Shaping a Minibinder for a tRNA Methyltransferase

A tryptophan sits on a helix of the tRNA (cytidine(34)-2'-O)-methyltransferase from Pseudomonadota, amid a surface that also offers a tyrosine, several charged side chains and a stretch of strand. This surface is the target of a 67-residue minibinder, which approaches it with two helices. Every structure and outcome described here is a model's prediction, and none is an experimental result.

Target sequence: MFHVVLVHPEIPPNTGNAIRLAANTGVQLHLVRPLGFELEDAKLRRAGLDYHEWASVKVHDDLGAAIAATGAAADRVFAFTTRGSRLFGTATFQAGDVFVFGSETAGLPPAIRDAFPPDQRLRLPMRPGQRSLNLSNSVAVVVFEAWRQAGYAGGL

Starting binder sequence: QSIKEELLEKLDEIEDELFKKFIYLFEKTDKAEREGAPFSEIETLKVLAMIFSALRHVVREMIEAIQ

The predicted pose of the binder on its target:
């Protein structure tokens, strides 16, 4: 099982998509406050998630608490940021790895981003001059690459 | 028709209320787990959350059937 951490997510439909993705792939999803929306938000309600999709979601007051909850070693926590020096496809992922993503408008706070070692700050490739991917798309790309490396274990 | 519209509005309000109750229980369960509450307390909260989620799903199906 992999872990996905969304730090300060702002857009309810993106979080809803991530919750469904986590249910579909077996990853553990963590949300780190502050959230840019209330969990009762009607846009999140309209995602149509059932109990079992919600049951896999944990909410934390800070990133440290989220990482501690995963039990992962510090060298198995990866930040995904457009400022990363390392293409994510060059990383070898393993069960229990933690993938950390920032907010839709600001990405990871600099204090959080810069606390990661350079070899744990990964980026998705983009054509020159292009904007970053939507948060939920970025999460899906990373989760499916990691799952591919694990031979799609638990998948049909 | 205005009766159909009135019914759909009431069902939407009920769905929203059930969702808010579910979220309350979801957050309470999460807090109880972090604080190491007794297993029986955590399981009761999960069962209640599941019930409100199921009730919301039924209401959602009623809305879809009427539309």
């Amino acid at each position: 099982m992999f872990h996905v951490v969304l730090v300060h997510p702002e857009i309810p439909p993106n979080t809803g998509n991530a919750i469904r993705l986590a249910a579909n792939t077996g990853v553990q999803l963590h949300l780190v406050r502050p959230l840019g929306f209330e969990l009762e938000d009607a846009k999140l309600r309209r995602a149509g998630l059932d109990y079992h999709e919600w049951a896999s979601v944990k909410v934390h007051d800070d990133l440290g608490a989220a990482i501690a909850a995963t039990g992962a070693a510090a060298d198995r926590v990866f930040a995904f940021t457009t400022r990363g020096s390392r293409l994510f496809g060059t990383a070898t992922f393993q069960a229990g790895d933690v993938f950390v993503f920032g907010s839709e408008t600001a990405g990871l706070p600099p204090a959080i981003r810069d606390a990661f070692p350079p070899d744990q700050r990964l980026r998705l490739p983009m054509r020159p001059g292009q904007r970053s991917l939507n948060l939920s798309n970025s999460v899906a790309v990373v989760v499916f690459e990691a799952w591919r490396q694990a031979g799609y274990a638990g998948g049909l | 028709q205005s009766i159909k519209e009135e019914l759909l509005e009431k069902l939407d309000e009920i769905e929203d209320e059930l969702f808010k109750k579910f979220i309350y229980l979801f957050e309470k369960t999460d807090k109880a787990e972090r604080e190491g509450a007794p297993f029986s307390e955590i399981e009761t909260l999960k069962v209640l959350a599941m019930i409100f989620s199921a009730l919301r799903h039924v209401v959602r199906e009623m809305i879809e059937a009427i539309q």

Residues belong to the binder unless marked as the target's. At the start, helix 1 lays F19, F22, I23 and F26 around target W54, while D12, E15 and D16 form salt bridges with target R45. On helix 2, A49, M50 and S53 meet target Y51. Each design is made from the running best, initially the starting sequence.

Design 1. Benchmarked against the running best, the F26H/M50D/R56H variant ranks far lower for predicted binding. Originally F26 rests against target L39, W54, V57 and V59, M50 touches target Y51, and R56 hydrogen-bonds to the backbone of target R45 and L49. The variant cannot be placed reliably on the target. Making two hydrophobic contacts more polar may be costly, but the three replacements cannot be judged separately, and none is kept.

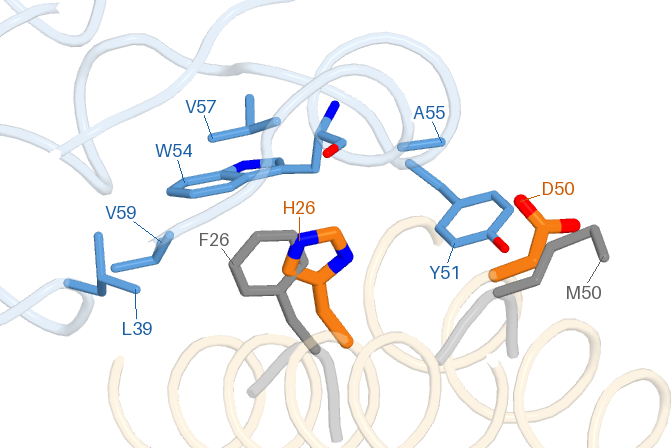
F26H and M50D are shown with target L39, Y51, W54, V57 and V59, with old side chains in gray, new ones in orange and target residues in blue. Each close-up shows one of several predicted models, with close polar atoms joined by dashes; only those that persist from model to model count as bonds in the text.

Design 2. Versus the running best, the R56S variant is predicted to be the stronger binder. The short serine on helix 2 gives up the arginine's backbone hydrogen bonds and makes no lasting contact. Neighbouring H57 gains a hydrogen bond to the backbone of target L49, while D16 stops packing against target R45. Removing the long arginine may let H57 settle against the target loop. R56S is carried forward.

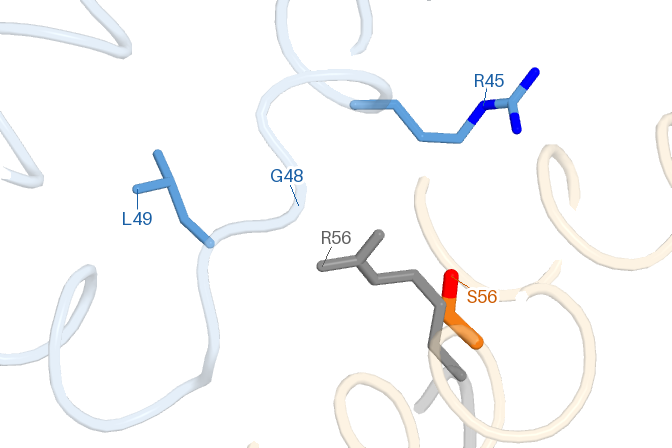
R56S is shown with target R45, G48 and L49.

Design 3. In predicted binding, the E15A variant is severely impaired. E15 on helix 1 both lies against target R45 and pairs with its positive charge. Alanine has neither the reach nor the charge, which probably explains why no dependable complex emerges. E15 stays.

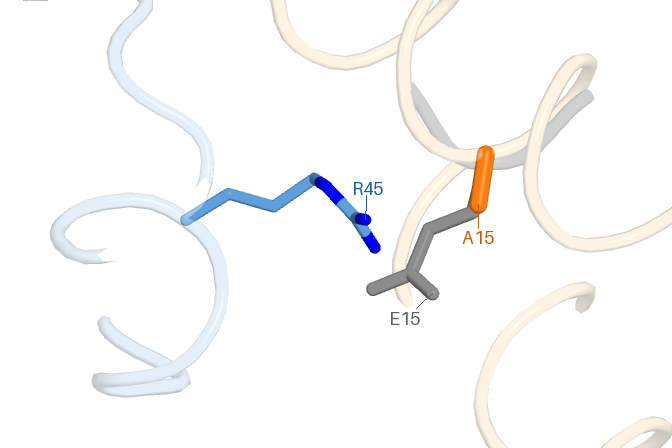
E15A is shown with target R45.

Design 4. Of the running best and the D30F variant, the better predicted binder is the running best. D30 on helix 1 only grazes target V59, whereas phenylalanine lies against target K58 and V59. The added contact does not explain the decline, although a bulky nonpolar ring may suit this part of the strand poorly. The replacement is dropped.

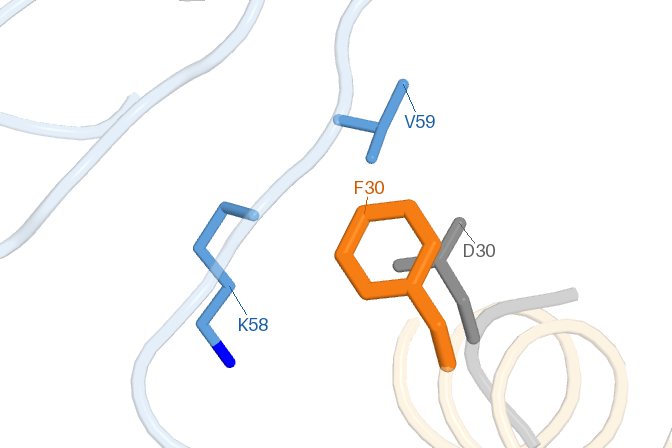
D30F is shown with target K58 and V59.

Design 5. The model suggests that I23Q leaves affinity far lower than before. I23 on helix 1 nestles among target L39, E40 and W54, and with glutamine there the binder's placement becomes uncertain. A polar amide is probably a poor substitute for a branched hydrocarbon between leucine and tryptophan. I23 is retained.

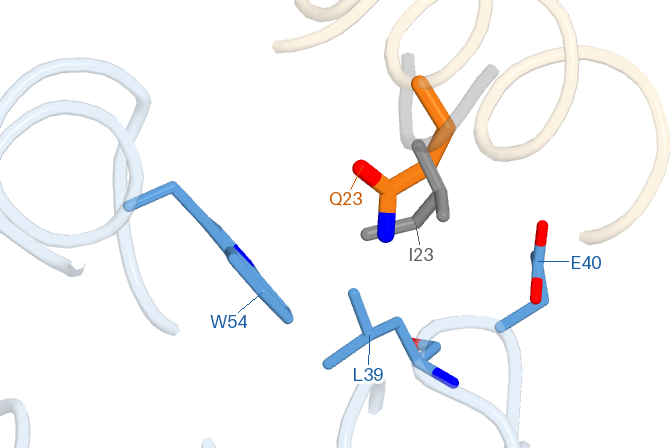
I23Q is shown with target L39, E40 and W54.

Design 6. In the modelled complex, M50R is a roughly affinity-neutral replacement. Arginine leans on target Y51 from helix 2, as methionine does. Both have long, flexible stems, which may be all this contact requires. The running best keeps M50.

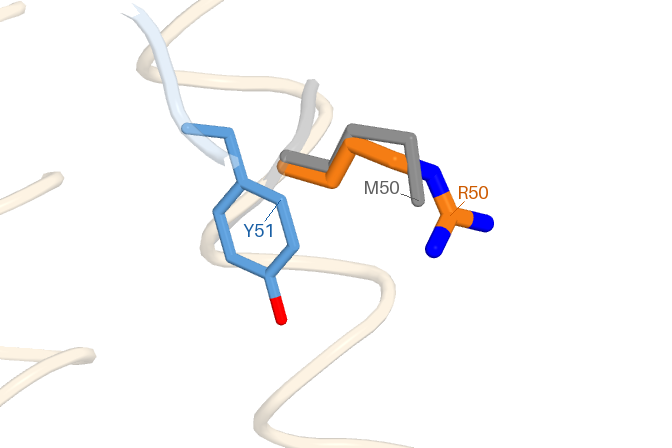
M50R is shown with target Y51.

Design 7. Benchmarked against the running best, the D12K/F19S/E27D variant ranks far lower for predicted binding. Beforehand, D12 pairs with target R45, F19 contacts target E40, R45 and W54, and E27 pairs with target R33 while touching target L39. The variant has no trustworthy docked arrangement. Reversing a charge, removing a ring and shortening an acid on helix 1 could each contribute, and all three replacements are discarded.

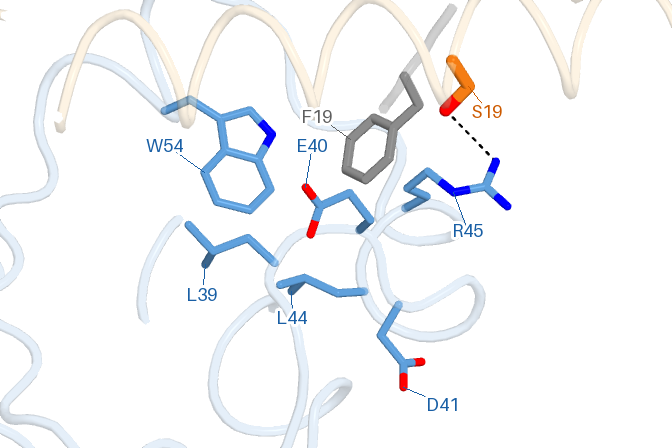
F19S is shown with target L39, E40, R45 and W54.

Design 8. Versus the running best, the D30Q variant is expected to be the stronger binder. Where aspartate scarcely reaches the target, glutamine hydrogen-bonds to the backbone of target V57 and V59 and rests against target K58. Its amide can both donate and accept hydrogen bonds, a natural match for an exposed strand backbone. Phenylalanine can do neither, which may explain the contrast with design 4. D30Q joins R56S in the running best.

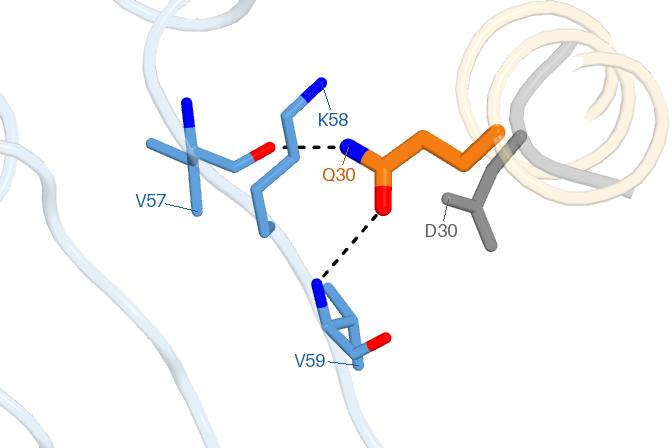
D30Q is shown with target V57, K58 and V59.

Design 9. In predicted binding, the M50Q variant is essentially unchanged. Glutamine preserves the contact with target Y51, as arginine does in design 6. The position seems to accept long side chains whether nonpolar, polar or positive. M50 remains.

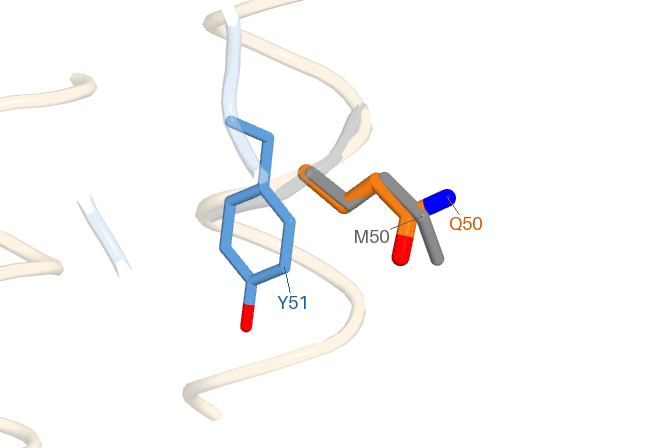
M50Q is shown with target Y51.

Design 10. Of the running best and the I66L variant, neither is clearly the better predicted binder. Position 66 lies at the end of helix 2, where neither isoleucine nor leucine engages the target consistently. The replacement is not adopted.

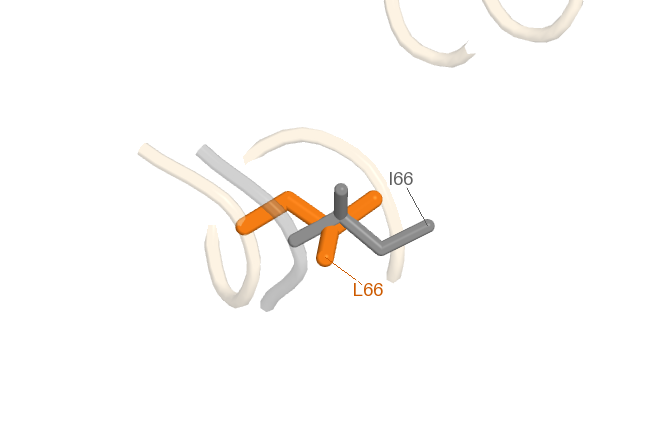
I66L is shown, with no target residue close enough to be drawn.

Design 11. The model suggests that F26K leaves affinity far lower than before. In the running best, F26 covers target W54, V57 and V59. Lysine still touches the first two and hydrogen-bonds to the backbone of target V57, but Q30 loses its own bond to that residue. The binder thus appears to surrender an aromatic surface while merely exchanging one hydrogen bond for another. F26 stays.

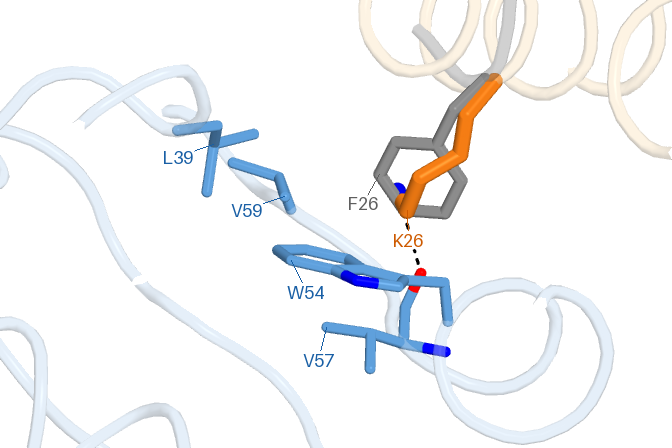
F26K is shown with target L39, W54, V57 and V59.

Design 12. In the modelled complex, F22S is a strongly affinity-reducing replacement. F22 on helix 1 touches both target Y51 and W54, while serine holds on to neither, and H57 also loses contact with target D50. A large ring is probably needed to span the two aromatic side chains. F22 is retained.

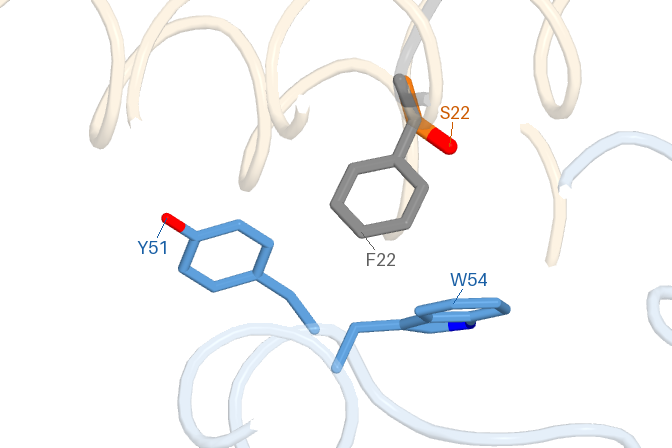
F22S is shown with target Y51 and W54.

Design 13. Benchmarked against the running best, the D16S/E27L/S53N variant ranks higher for predicted binding. On helix 1, S16 only brushes target R45, where aspartate forms a salt bridge. L27 gives up the salt bridge to target R33 but keeps contact with target L39 and adds target V59, extending the hydrophobic patch. On helix 2, N53 retains serine's packing and backbone hydrogen bond with target Y51 and adds a bond to the backbone of target L49. These gains plausibly outweigh the lost charge pairs, though no single replacement can be credited. All three are carried forward.

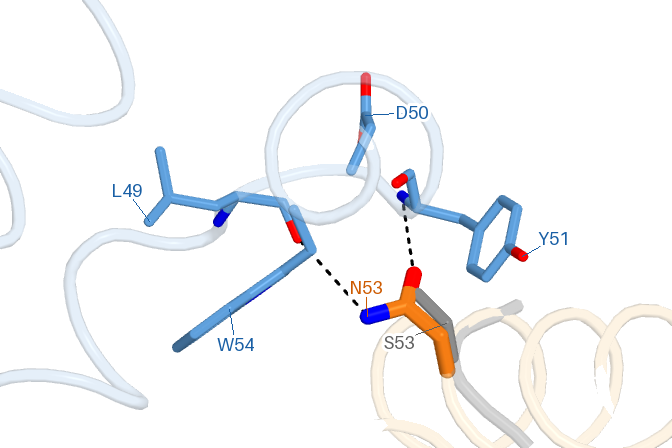
S53N is shown with target L49, D50, Y51 and W54.

Design 14. Versus the running best, the F22V variant is predicted to be the weaker binder. Valine fails to maintain the contacts with target Y51 and W54, although F26 regains contact with target V59. Taken with F22S, this suggests that position 22 needs reach as well as hydrophobicity. Phenylalanine stays.

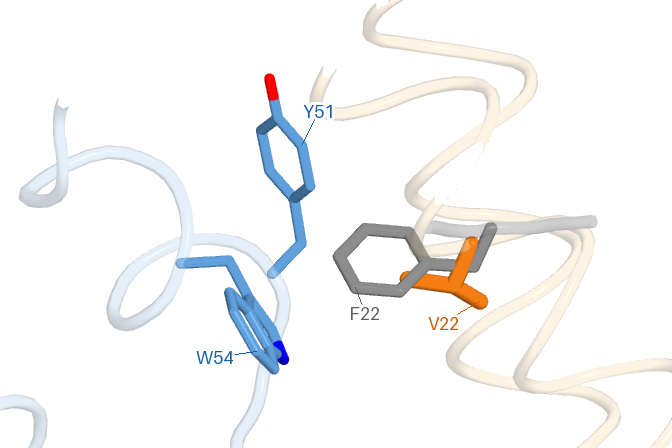
F22V is shown with target Y51 and W54.

Design 15. In predicted binding, the F26H/Q30D/N53S variant is impaired. H26 still touches target W54 but exchanges packing against target V57 for a backbone hydrogen bond. D30 trades glutamine's bonds to the strand for a salt bridge with target K58, and S53 loses the bond to target L49. Elsewhere, R34 gains hydrogen bonds to target H60 and the backbone of target V59, and H57 switches from packing to backbone bonding at target G48. The new polar contacts apparently do not repay the losses, though each replacement's share is unknown. The running best stands.

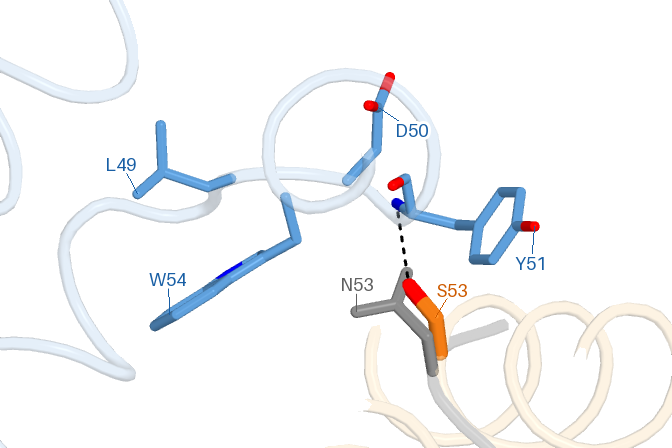
N53S is shown with target L49, D50, Y51 and W54.

Design 16. Of the present running best and its I66L variant, neither is predicted to bind appreciably better. As in design 10, both side chains stay clear of the interface. H57 picks up a contact with target D50, without evident benefit. I66 remains.

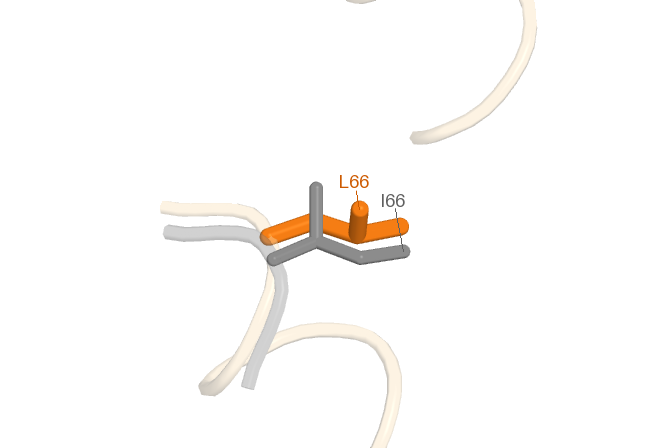
I66L is shown without target residues, as none lies near enough.

Design 17. The model suggests that F19R leaves affinity far lower than before. F19 on helix 1 fits among target E40, R45 and W54, whereas arginine touches only target R45, and N53 loses its bond to the backbone of target Y51. Lost aromatic packing and a positive charge beside a target arginine are both plausible causes. F19 is retained.

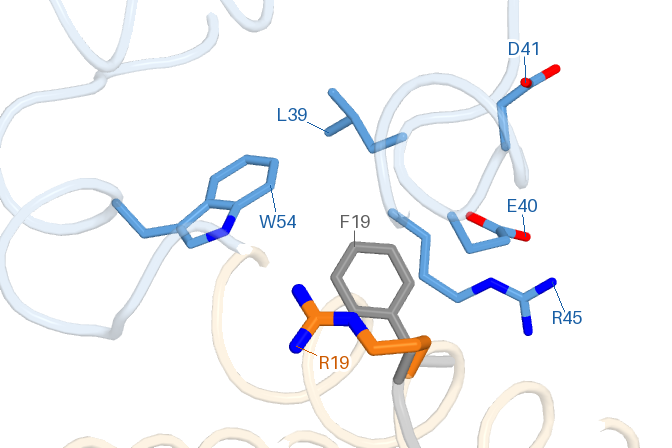
F19R is shown with target L39, E40, D41, R45 and W54.

The best design overall is design 13, which carries D16S/E27L/D30Q/S53N/R56S relative to the start. It ranks far above the starting binder for predicted binding, and its interface is modelled with confidence.

Final binder sequence: QSIKEELLEKLDEIESELFKKFIYLFLKTQKAEREGAPFSEIETLKVLAMIFNALSHVVREMIEAIQ

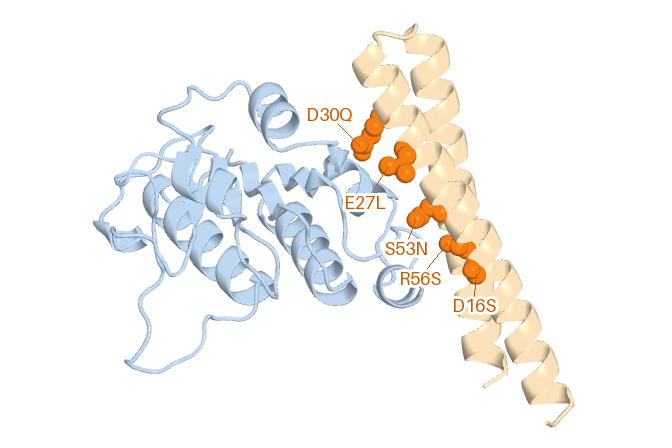
The whole final complex is shown with the target in pale blue, the binder in pale orange and the side chains that differ from the start as orange spheres.

Against this target, the predictions favor a hydrophobic face on helix 1 around target W54, with phenylalanines at positions 19, 22 and 26 and isoleucine at 23. At one end, they favor glutamate at 15 to pair with target R45, accompanied in the best design by D12. At the other, they favor glutamine at 30 to bond with the backbone of target V57 and V59. On helix 2, small serine is preferred to arginine at 56, with H57 meeting the backbone of target L49. Leucine at 27 and asparagine at 53 add packing and backbone bonding, although their support comes only from combined replacements.

The predictions disfavor shrinking the central hydrophobic residues or making them polar or charged, removing the acid at 15, and placing a bulky ring at 30. Position 50 tolerates other long side chains, and position 66 tolerates leucine. The salt bridges at 16 and 27 can be given up, at least alongside N53, so the priorities are to cover the target's aromatic residues and supply partners for its exposed backbone.